The target is a thioesterase superfamily protein from Cytophagales, possibly a single domain of it.

Target sequence: MFSYNAEKVYPKVTESRVVIRFQDCDPLRHLNNAKYFDYFFNAREDQVPKLYGVEMIDMIQKYQAAWVVYNHTISYVRPARVGEWVRIHSRILWYNAHTVVLEYFMTDDSGKELKTVLWTTMRYVTLKEGKTTEHTGEVADFLKATSLQLDIANMQISDRVKVLKQALLAEKP

The binder is a 67-residue helical miniprotein, starting from: SEHIKQQVKKHARMFAVFYGRRREIDLAEDVERAVARGATKEELRAVLERHRRSVPKIVDILLRVLD

Backbone model:
């Protein structure tokens, strides 16, 4: 179970590397547009337990509630190619009492070339009835500790693409 | 009642997809077969209980949905 420590500064971004598999690509040798979701979700699912020492199943068990996706917005900037190593990042962009917005993005292996940005919006719902419920306890603590909490009300994914492109070019090994 | 059994079936499959291990898959398949043959809540509870040792957290979650 997640245990909030007020003295700790929690990382708010995950990062990992993965190779683009031949079987996931279209005849042009580009990662199939639908397959980006699997790459993003697998990366975050692998990294969150390692980074925060948390298992989502423990929160689901305790609260009998889980996040369900109700919206994706994706922007394809440059294709990922067969056999290419890519870097995948994720973060909680914003949350409120019952909603979470995740941002994922993929770059080339150098970290300089933005490939794709994904926004995923999730709602917190009870398992029994599928009704909206509020984040409480350890779930609320996790969101507070790990969210960037950007003001997204007037932000479009295209704004983030521009910001990320500039930020990635400014960062050097 | 049928809604609750369908919710248990849905969540069992979700855990099998998420974890991808033989134990979660076996539970999901047993639940799906039981629901397909018209199992009562008591029969479905018994199916879940058979898997308690292998996937105790998932079984606890699903029993609480069923109840």
């Amino acid at each position: 179970m997640f245990s909030y420590n007020a003295e700790k500064v929690y990382p708010k971004v995950t990062e990992s590397r993965v190779v683009i598999r031949f079987q996931d690509c279209d005849p042009l040798r580009h990662l199939n547009n639908a397959k980006y979701f699997d790459y993003f979700f697998n990366a975050r699912e692998d990294q969150v337990p390692k980074l925060y020492g948390v298992e989502m199943i423990d929160m689901i068990q305790k609260y009998q509630a889980a996040w369900v996706v109700y919206n994706h917005t994706i922007s394809y900037v440059r294709p990922a190619r067969v056999g290419e190593w890519v870097r995948i990042h994720s973060r909680i962009l914003w949350y409120n009492a019952h909603t979470v917005v995740l941002e994922y993005f993929m770059t080339d292996d150098s970290g300089k070339e933005l490939k794709t940005v994904l926004w995923t919006t999730m709602r917190y719902v009870t398992l029994k009835e599928g009704k909206t419920t509020e984040h409480t306890g350890e779930v609320a603590d996790f969101l507070k500790a790990t969210s960037l909490q950007l003001d997204i009300a007037n932000m479009q994914i295209s704004d983030r693409v521009k910001v990320l492109k500039q930020a990635l070019l400014a960062e050097k090994p | 009642s049928e809604h609750i059994k369908q919710q248990v079936k849905k969540h069992a499959r979700m855990f099998a997809v998420f974890y991808g291990r033989r134990r979660e898959i076996d539970l999901a398949e047993d639940v799906e077969r039981a629901v397909a043959r018209g199992a009562t809540k008591e029969e479905l509870r018994a199916v879940l209980e058979r898997h308690r040792r292998s996937v105790p957290k998932i079984v606890d979650i699903l029993l609480r949905v069923l109840d």

The site combines helical target residues (E45, I57, D58, I60, Q61), strand residues (A66 to V68, V125) and loop residues (Q64, L127 to G130), and the binder meets it with helices 1 and 4. All structures and binding changes here come from computation, not measurement. Each round builds on the current lead, initially the starting design.

Round 1 combines F15Y and R64K, and the variant is predicted to bind far worse. Binder F15 lay against target I57 and I60, while R64 hydrogen-bonded to the target's Q61 backbone. The variant cannot be placed reliably. A hydroxyl may be unwelcome on that greasy patch, or lysine may not replace arginine's bond.

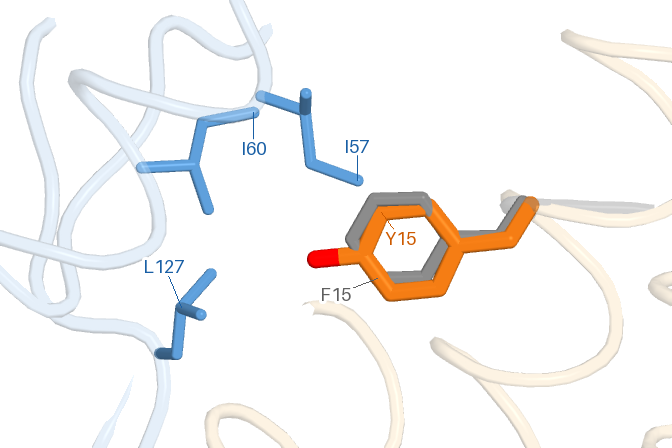
F15Y is overlaid on the earlier pose near target I57, I60 and L127, with the old side chain gray, the new one orange and target residues blue. Only one of the repeated predictions is pictured each time, with dashes for its possible hydrogen bonds; some don't hold up in repeat predictions, and the text doesn't count them.

With H11W and R64Q in place for round 2, predicted binding is stronger, and both carry forward. Binder W11 keeps histidine's packing and backbone hydrogen bond with target L127 and also reaches A66, V68 and V125. Binder Q64 trades the Q61 backbone bond for one to target Q64. The larger ring covering nonpolar surface is a plausible cause, though it isn't tested alone.

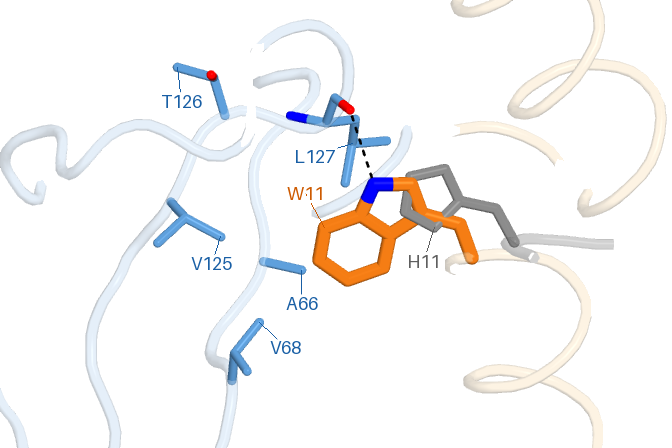
H11W is shown with target A66, V68, V125, T126 and L127.

Scoring H3F and K57E in round 3 suggests poorer binding. Binder position 3 gives up a hydrogen bond to the target's K128 backbone and rests against E129. E57 still touches target I57 but loses the salt bridge to D58, putting acid near acid, which is probably costly.

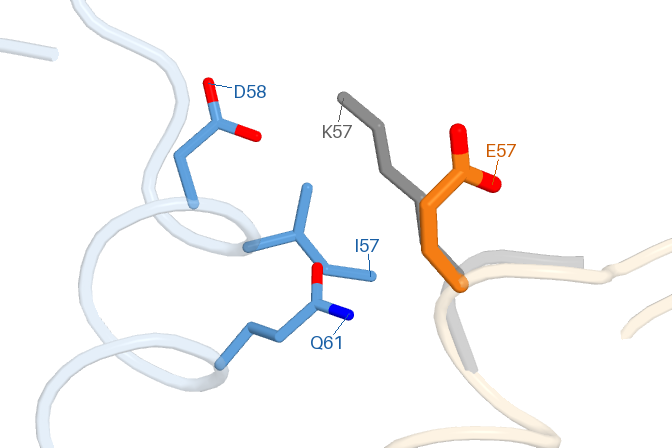
K57E is shown with target I57, D58 and Q61.

Round 4 brings Y19F and I61F, and predicted affinity drops sharply. Binder Y19 touched target I57, and I61 nestled among I57, I60 and Q61. No dependable pose remains, so crowding by the ring at 61 is only a guess.

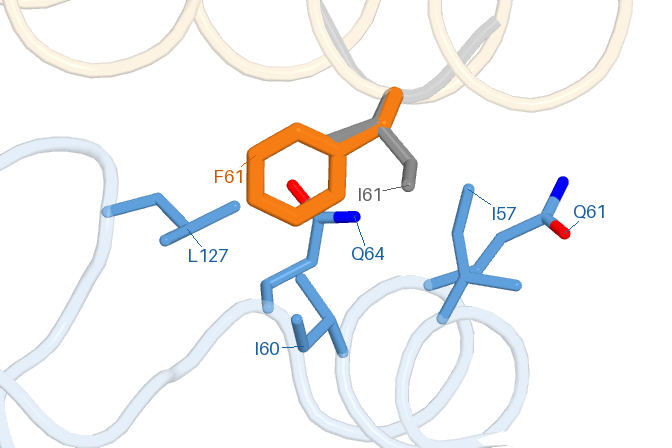
I61F is overlaid on the earlier pose near target I57, I60, Q61, Q64 and L127.

In round 5, H3F with Q64N seems inconsequential for predicted binding. Binder F3 again contacts target E129, and the shorter N64 touches target Q64 without hydrogen-bonding to it. Since H3F is tolerated here, K57E looks like the culprit in round 3.

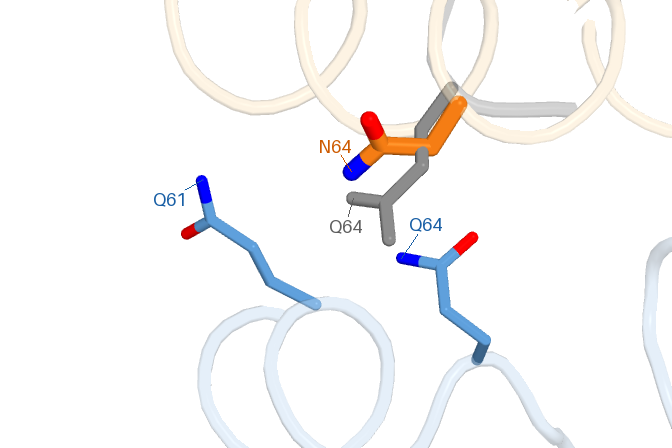
Q64N is shown with target Q61 and Q64.

The round 6 variant, F18R, R52A and V65I, is predicted to bind better and becomes the current lead. Binder F18 merely leaned on target E45, whereas R18 forms a salt bridge, a more natural match for a carboxylate. I65 keeps valine's contacts with target L127 and K128, perhaps filling the space better, while position 52 makes no lasting contact either way. The credit can't be divided.

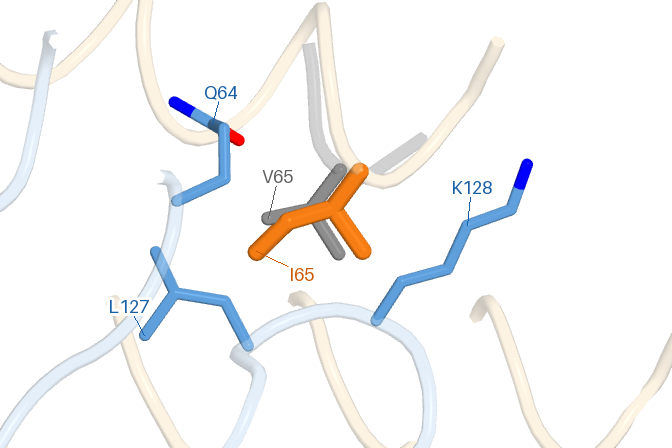
V65I is shown with target Q64, L127 and K128.

With K57R, D60Y and I61Y in round 7, modelled binding is far weaker. The original binder residues supplied the salt bridge to target D58, a hydrogen bond to Q61 and packing on I57 and I60. Three larger side chains may overfill this area, but there is no trustworthy pose to check.

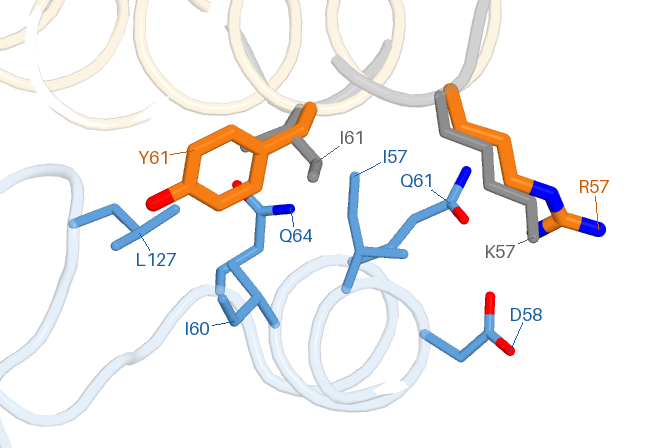
I61Y and K57R are overlaid on the earlier pose near target I57, D58, I60, Q61, Q64 and L127.

Scoring round 8, K57L and I61Q, suggests much poorer binding. Again the binder finds no convincing placement. Leucine cannot pair with target D58 as lysine did, and glutamine brings a polar amide to target I57 and I60, so either could hurt.

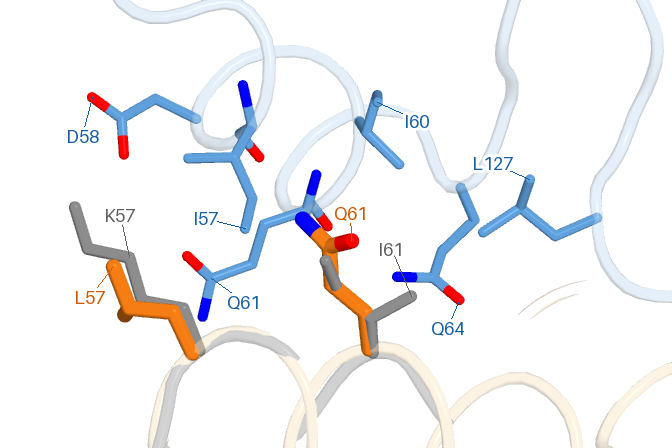
I61Q and K57L are overlaid on the earlier pose near target I57, D58, I60, Q61, Q64 and L127.

Given V17M and K41D in round 9, affinity is expected to increase, and both are kept. These binder positions, in helices 1 and 3, have no persistent target contact before or after, so the interface doesn't explain the gain.

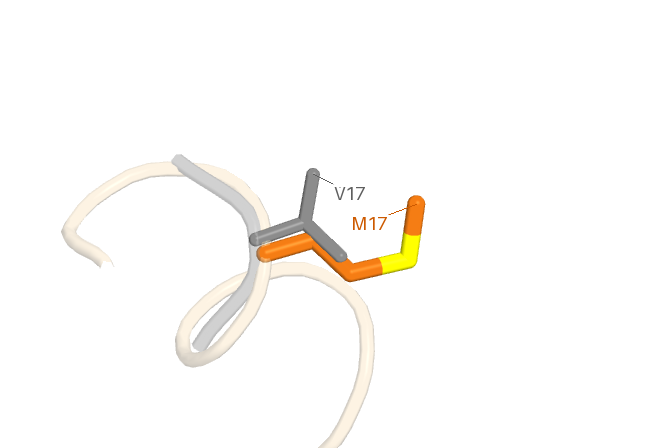
V17M is shown with no target residue close enough to draw.

In round 10, I61L with I65L seems strongly unfavorable to predicted binding. Binder L61 still touches target I60 and Q61 but exchanges I57 for L127, while L65 retains L127 and K128. Leucine is just as greasy as isoleucine but branches farther out, so shape probably matters.

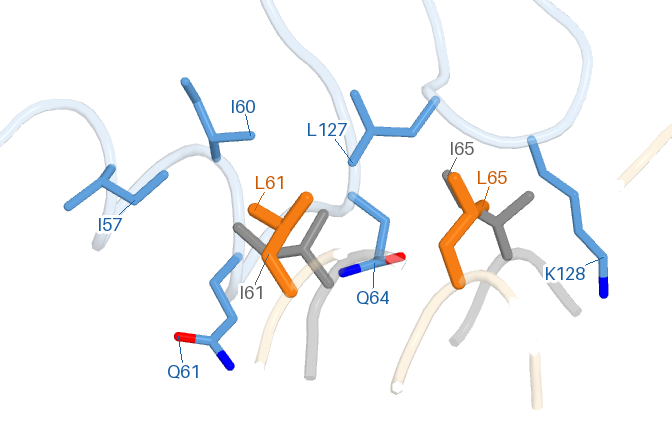
I61L and I65L are shown with target I57, I60, Q61, Q64, L127 and K128.

Round 11's S54A and V55L variant is predicted to bind about as well as the current lead. Neither binder position, at the end of helix 3 and in the next loop, engages the target in either form. Binder R18 picks up target M56 without evident benefit, and the lead stands.

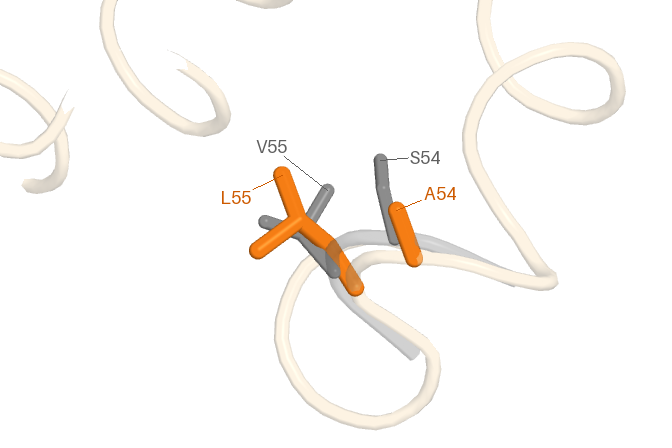
S54A and V55L are shown with no target residue close enough to draw.

With R23P and V55L in round 12, computed binding is about the same. Both binder positions stay off the interface. Proline often disrupts helices, but seems tolerated at this spot in helix 2.

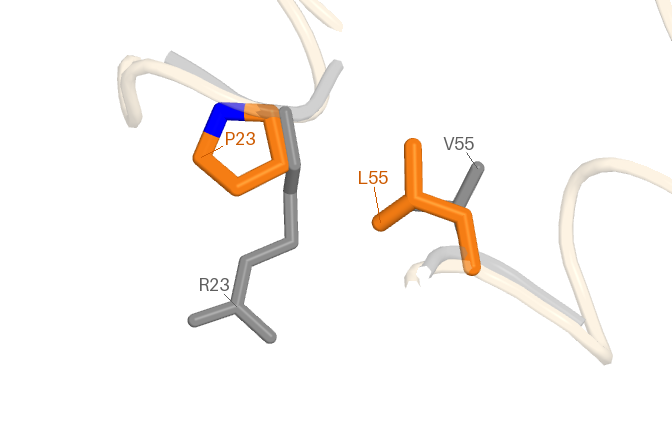
R23P and V55L are shown with no target residue close enough to draw.

Scoring H3K and K57P in round 13 suggests far poorer binding. Binder K3 loses histidine's bond to the target's K128 backbone. P57 only grazes target I57 and Q61 and cannot bridge to D58, which echoes round 3 and may be the larger problem.

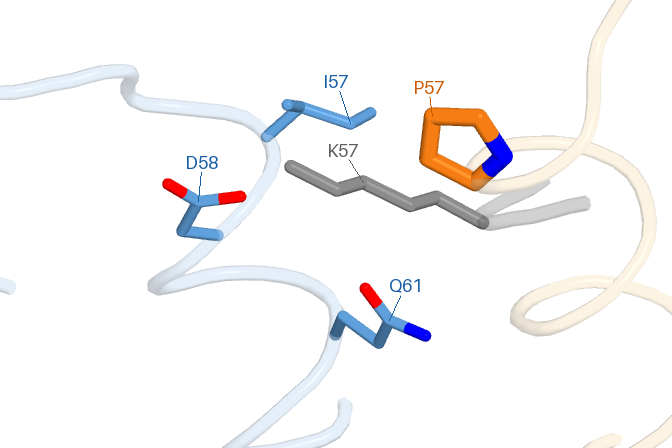
K57P is shown with target I57, D58 and Q61.

Round 14 introduces Y19V and D60E, and predicted affinity falls steeply. The small binder V19 no longer reaches target I57. E60 preserves the hydrogen bond to target Q61, but neighboring binder I61 loses target I60. Either substitution might have loosened the hydrophobic packing.

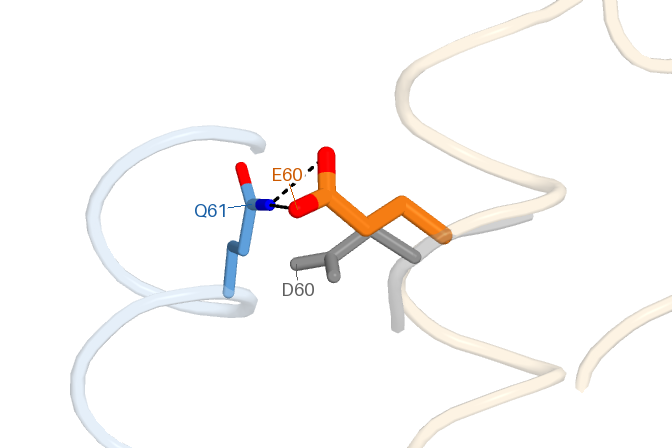
D60E is shown with target Q61.

In round 15, M14F with D67N appears to make little difference to predicted binding. Binder position 14 goes from brushing target V68 to brushing I60, and the binder's last residue loses its backbone hydrogen bond to target K128. These effects may be small, or may cancel.

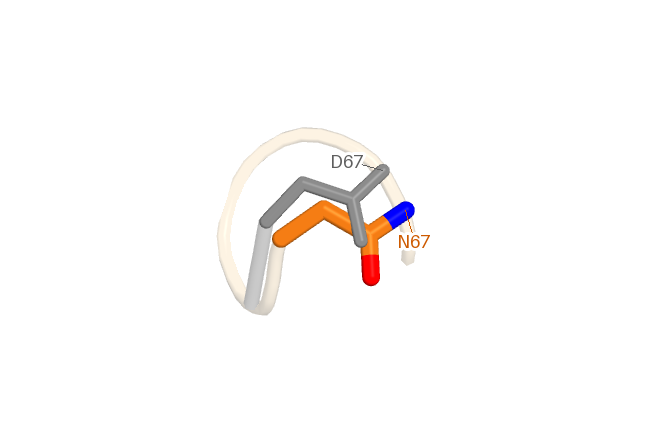
D67N is shown with no target residue close enough to draw.

The round 16 variant, Q7M, K57P and I61L, is predicted to bind much worse. Binder M7 lacks glutamine's hydrogen bond to the target's L127 backbone, P57 forfeits the D58 salt bridge, and L61 again shifts from I57 to L127. With so much disturbed, none can be singled out.

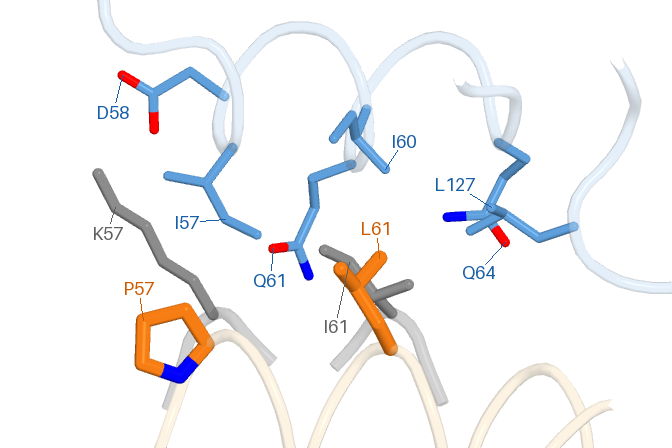
I61L and K57P are shown with target I57, D58, I60, Q61, Q64 and L127.

With Q6F and Q64R in round 17, expected binding is roughly unchanged. Binder position 6 stays clear of the target, while R64 regains its original bond to the target's Q61 backbone. That tolerance at 64 hints that H11W drove round 2, though the background now differs.

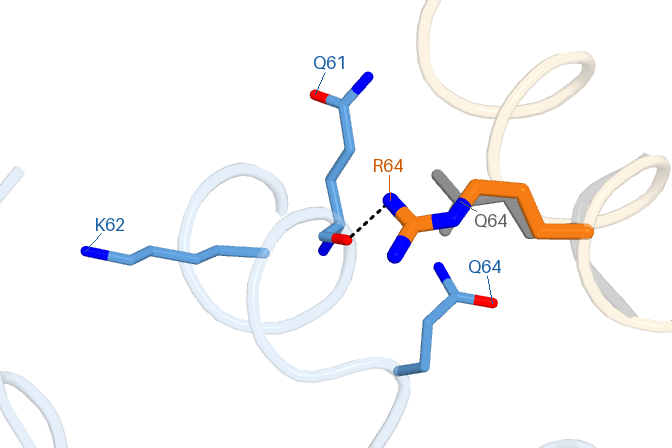
Q64R is shown with target Q61, K62 and Q64.

Scoring K57R, I61L and D67N in round 18 suggests far poorer binding. Binder R57 keeps the target D58 salt bridge and hydrogen-bonds to Q61, L61 retains isoleucine's partners, and N67 only skims K128. The contacts hardly explain a loss this large, but I61L recurs in big drops, which points to a subtler misfit.

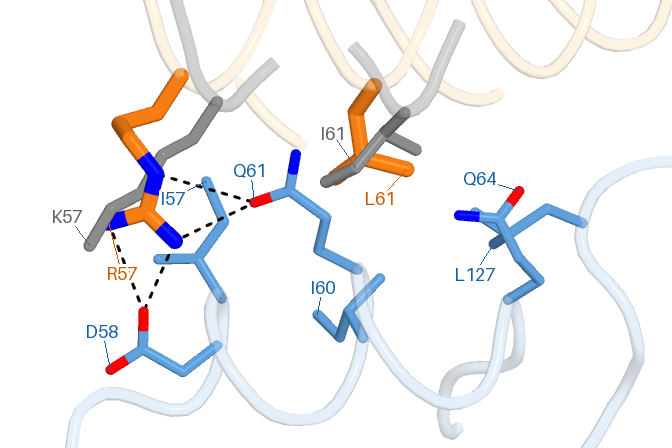
I61L and K57R are shown with target I57, D58, I60, Q61, Q64 and L127.

Given K10R and M14F in round 19, affinity is expected to rise, and both are adopted. Binder R10 lightly touches target V68 and G130, where lysine made no steady contact, and F14 brushes I60 and W67 instead of V68. They may extend the interface edge, but such faint contacts are thin evidence.

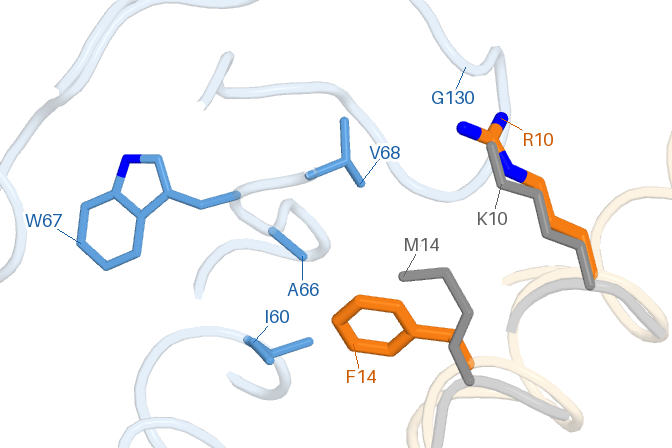
M14F and K10R are shown with target I60, A66, W67, V68 and G130.

That is the best design overall, carrying K10R, H11W, M14F, V17M, F18R, K41D, R52A, R64Q and V65I. It has a confidently modelled interface and is predicted to bind far better than the start.

Final sequence: SEHIKQQVKRWARFFAMRYGRRREIDLAEDVERAVARGATDEELRAVLERHARSVPKIVDILLQILD

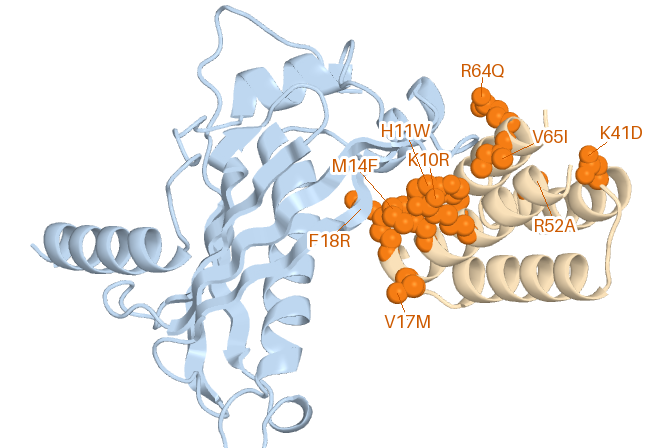
The final complex is shown with the target pale blue, the binder pale orange and side chains that differ from the start as orange spheres.

For this target, the predictions favor well-fitted hydrophobic side chains bordered by matching polar ones. On the binder, that means tryptophan at 11 over target A66, V68, V125 and L127, F15 and I61 against target I57 and I60, and I65 beside target L127. Positive charges suit the target's acids, with binder R18 at E45 and K57 at D58. Binder Q7 and D60 add hydrogen bonds to the target's L127 backbone and Q61, while binder position 64 accepts glutamine, asparagine or arginine.

The predictions argue against acid or proline at binder 57, and against replacing I61, even with leucine. Be cautious with binder Y19 too, since both variants changing it fare much worse in the model, although it is not a steady contact in the final complex. Every substitution came with others, so these preferences remain inferences.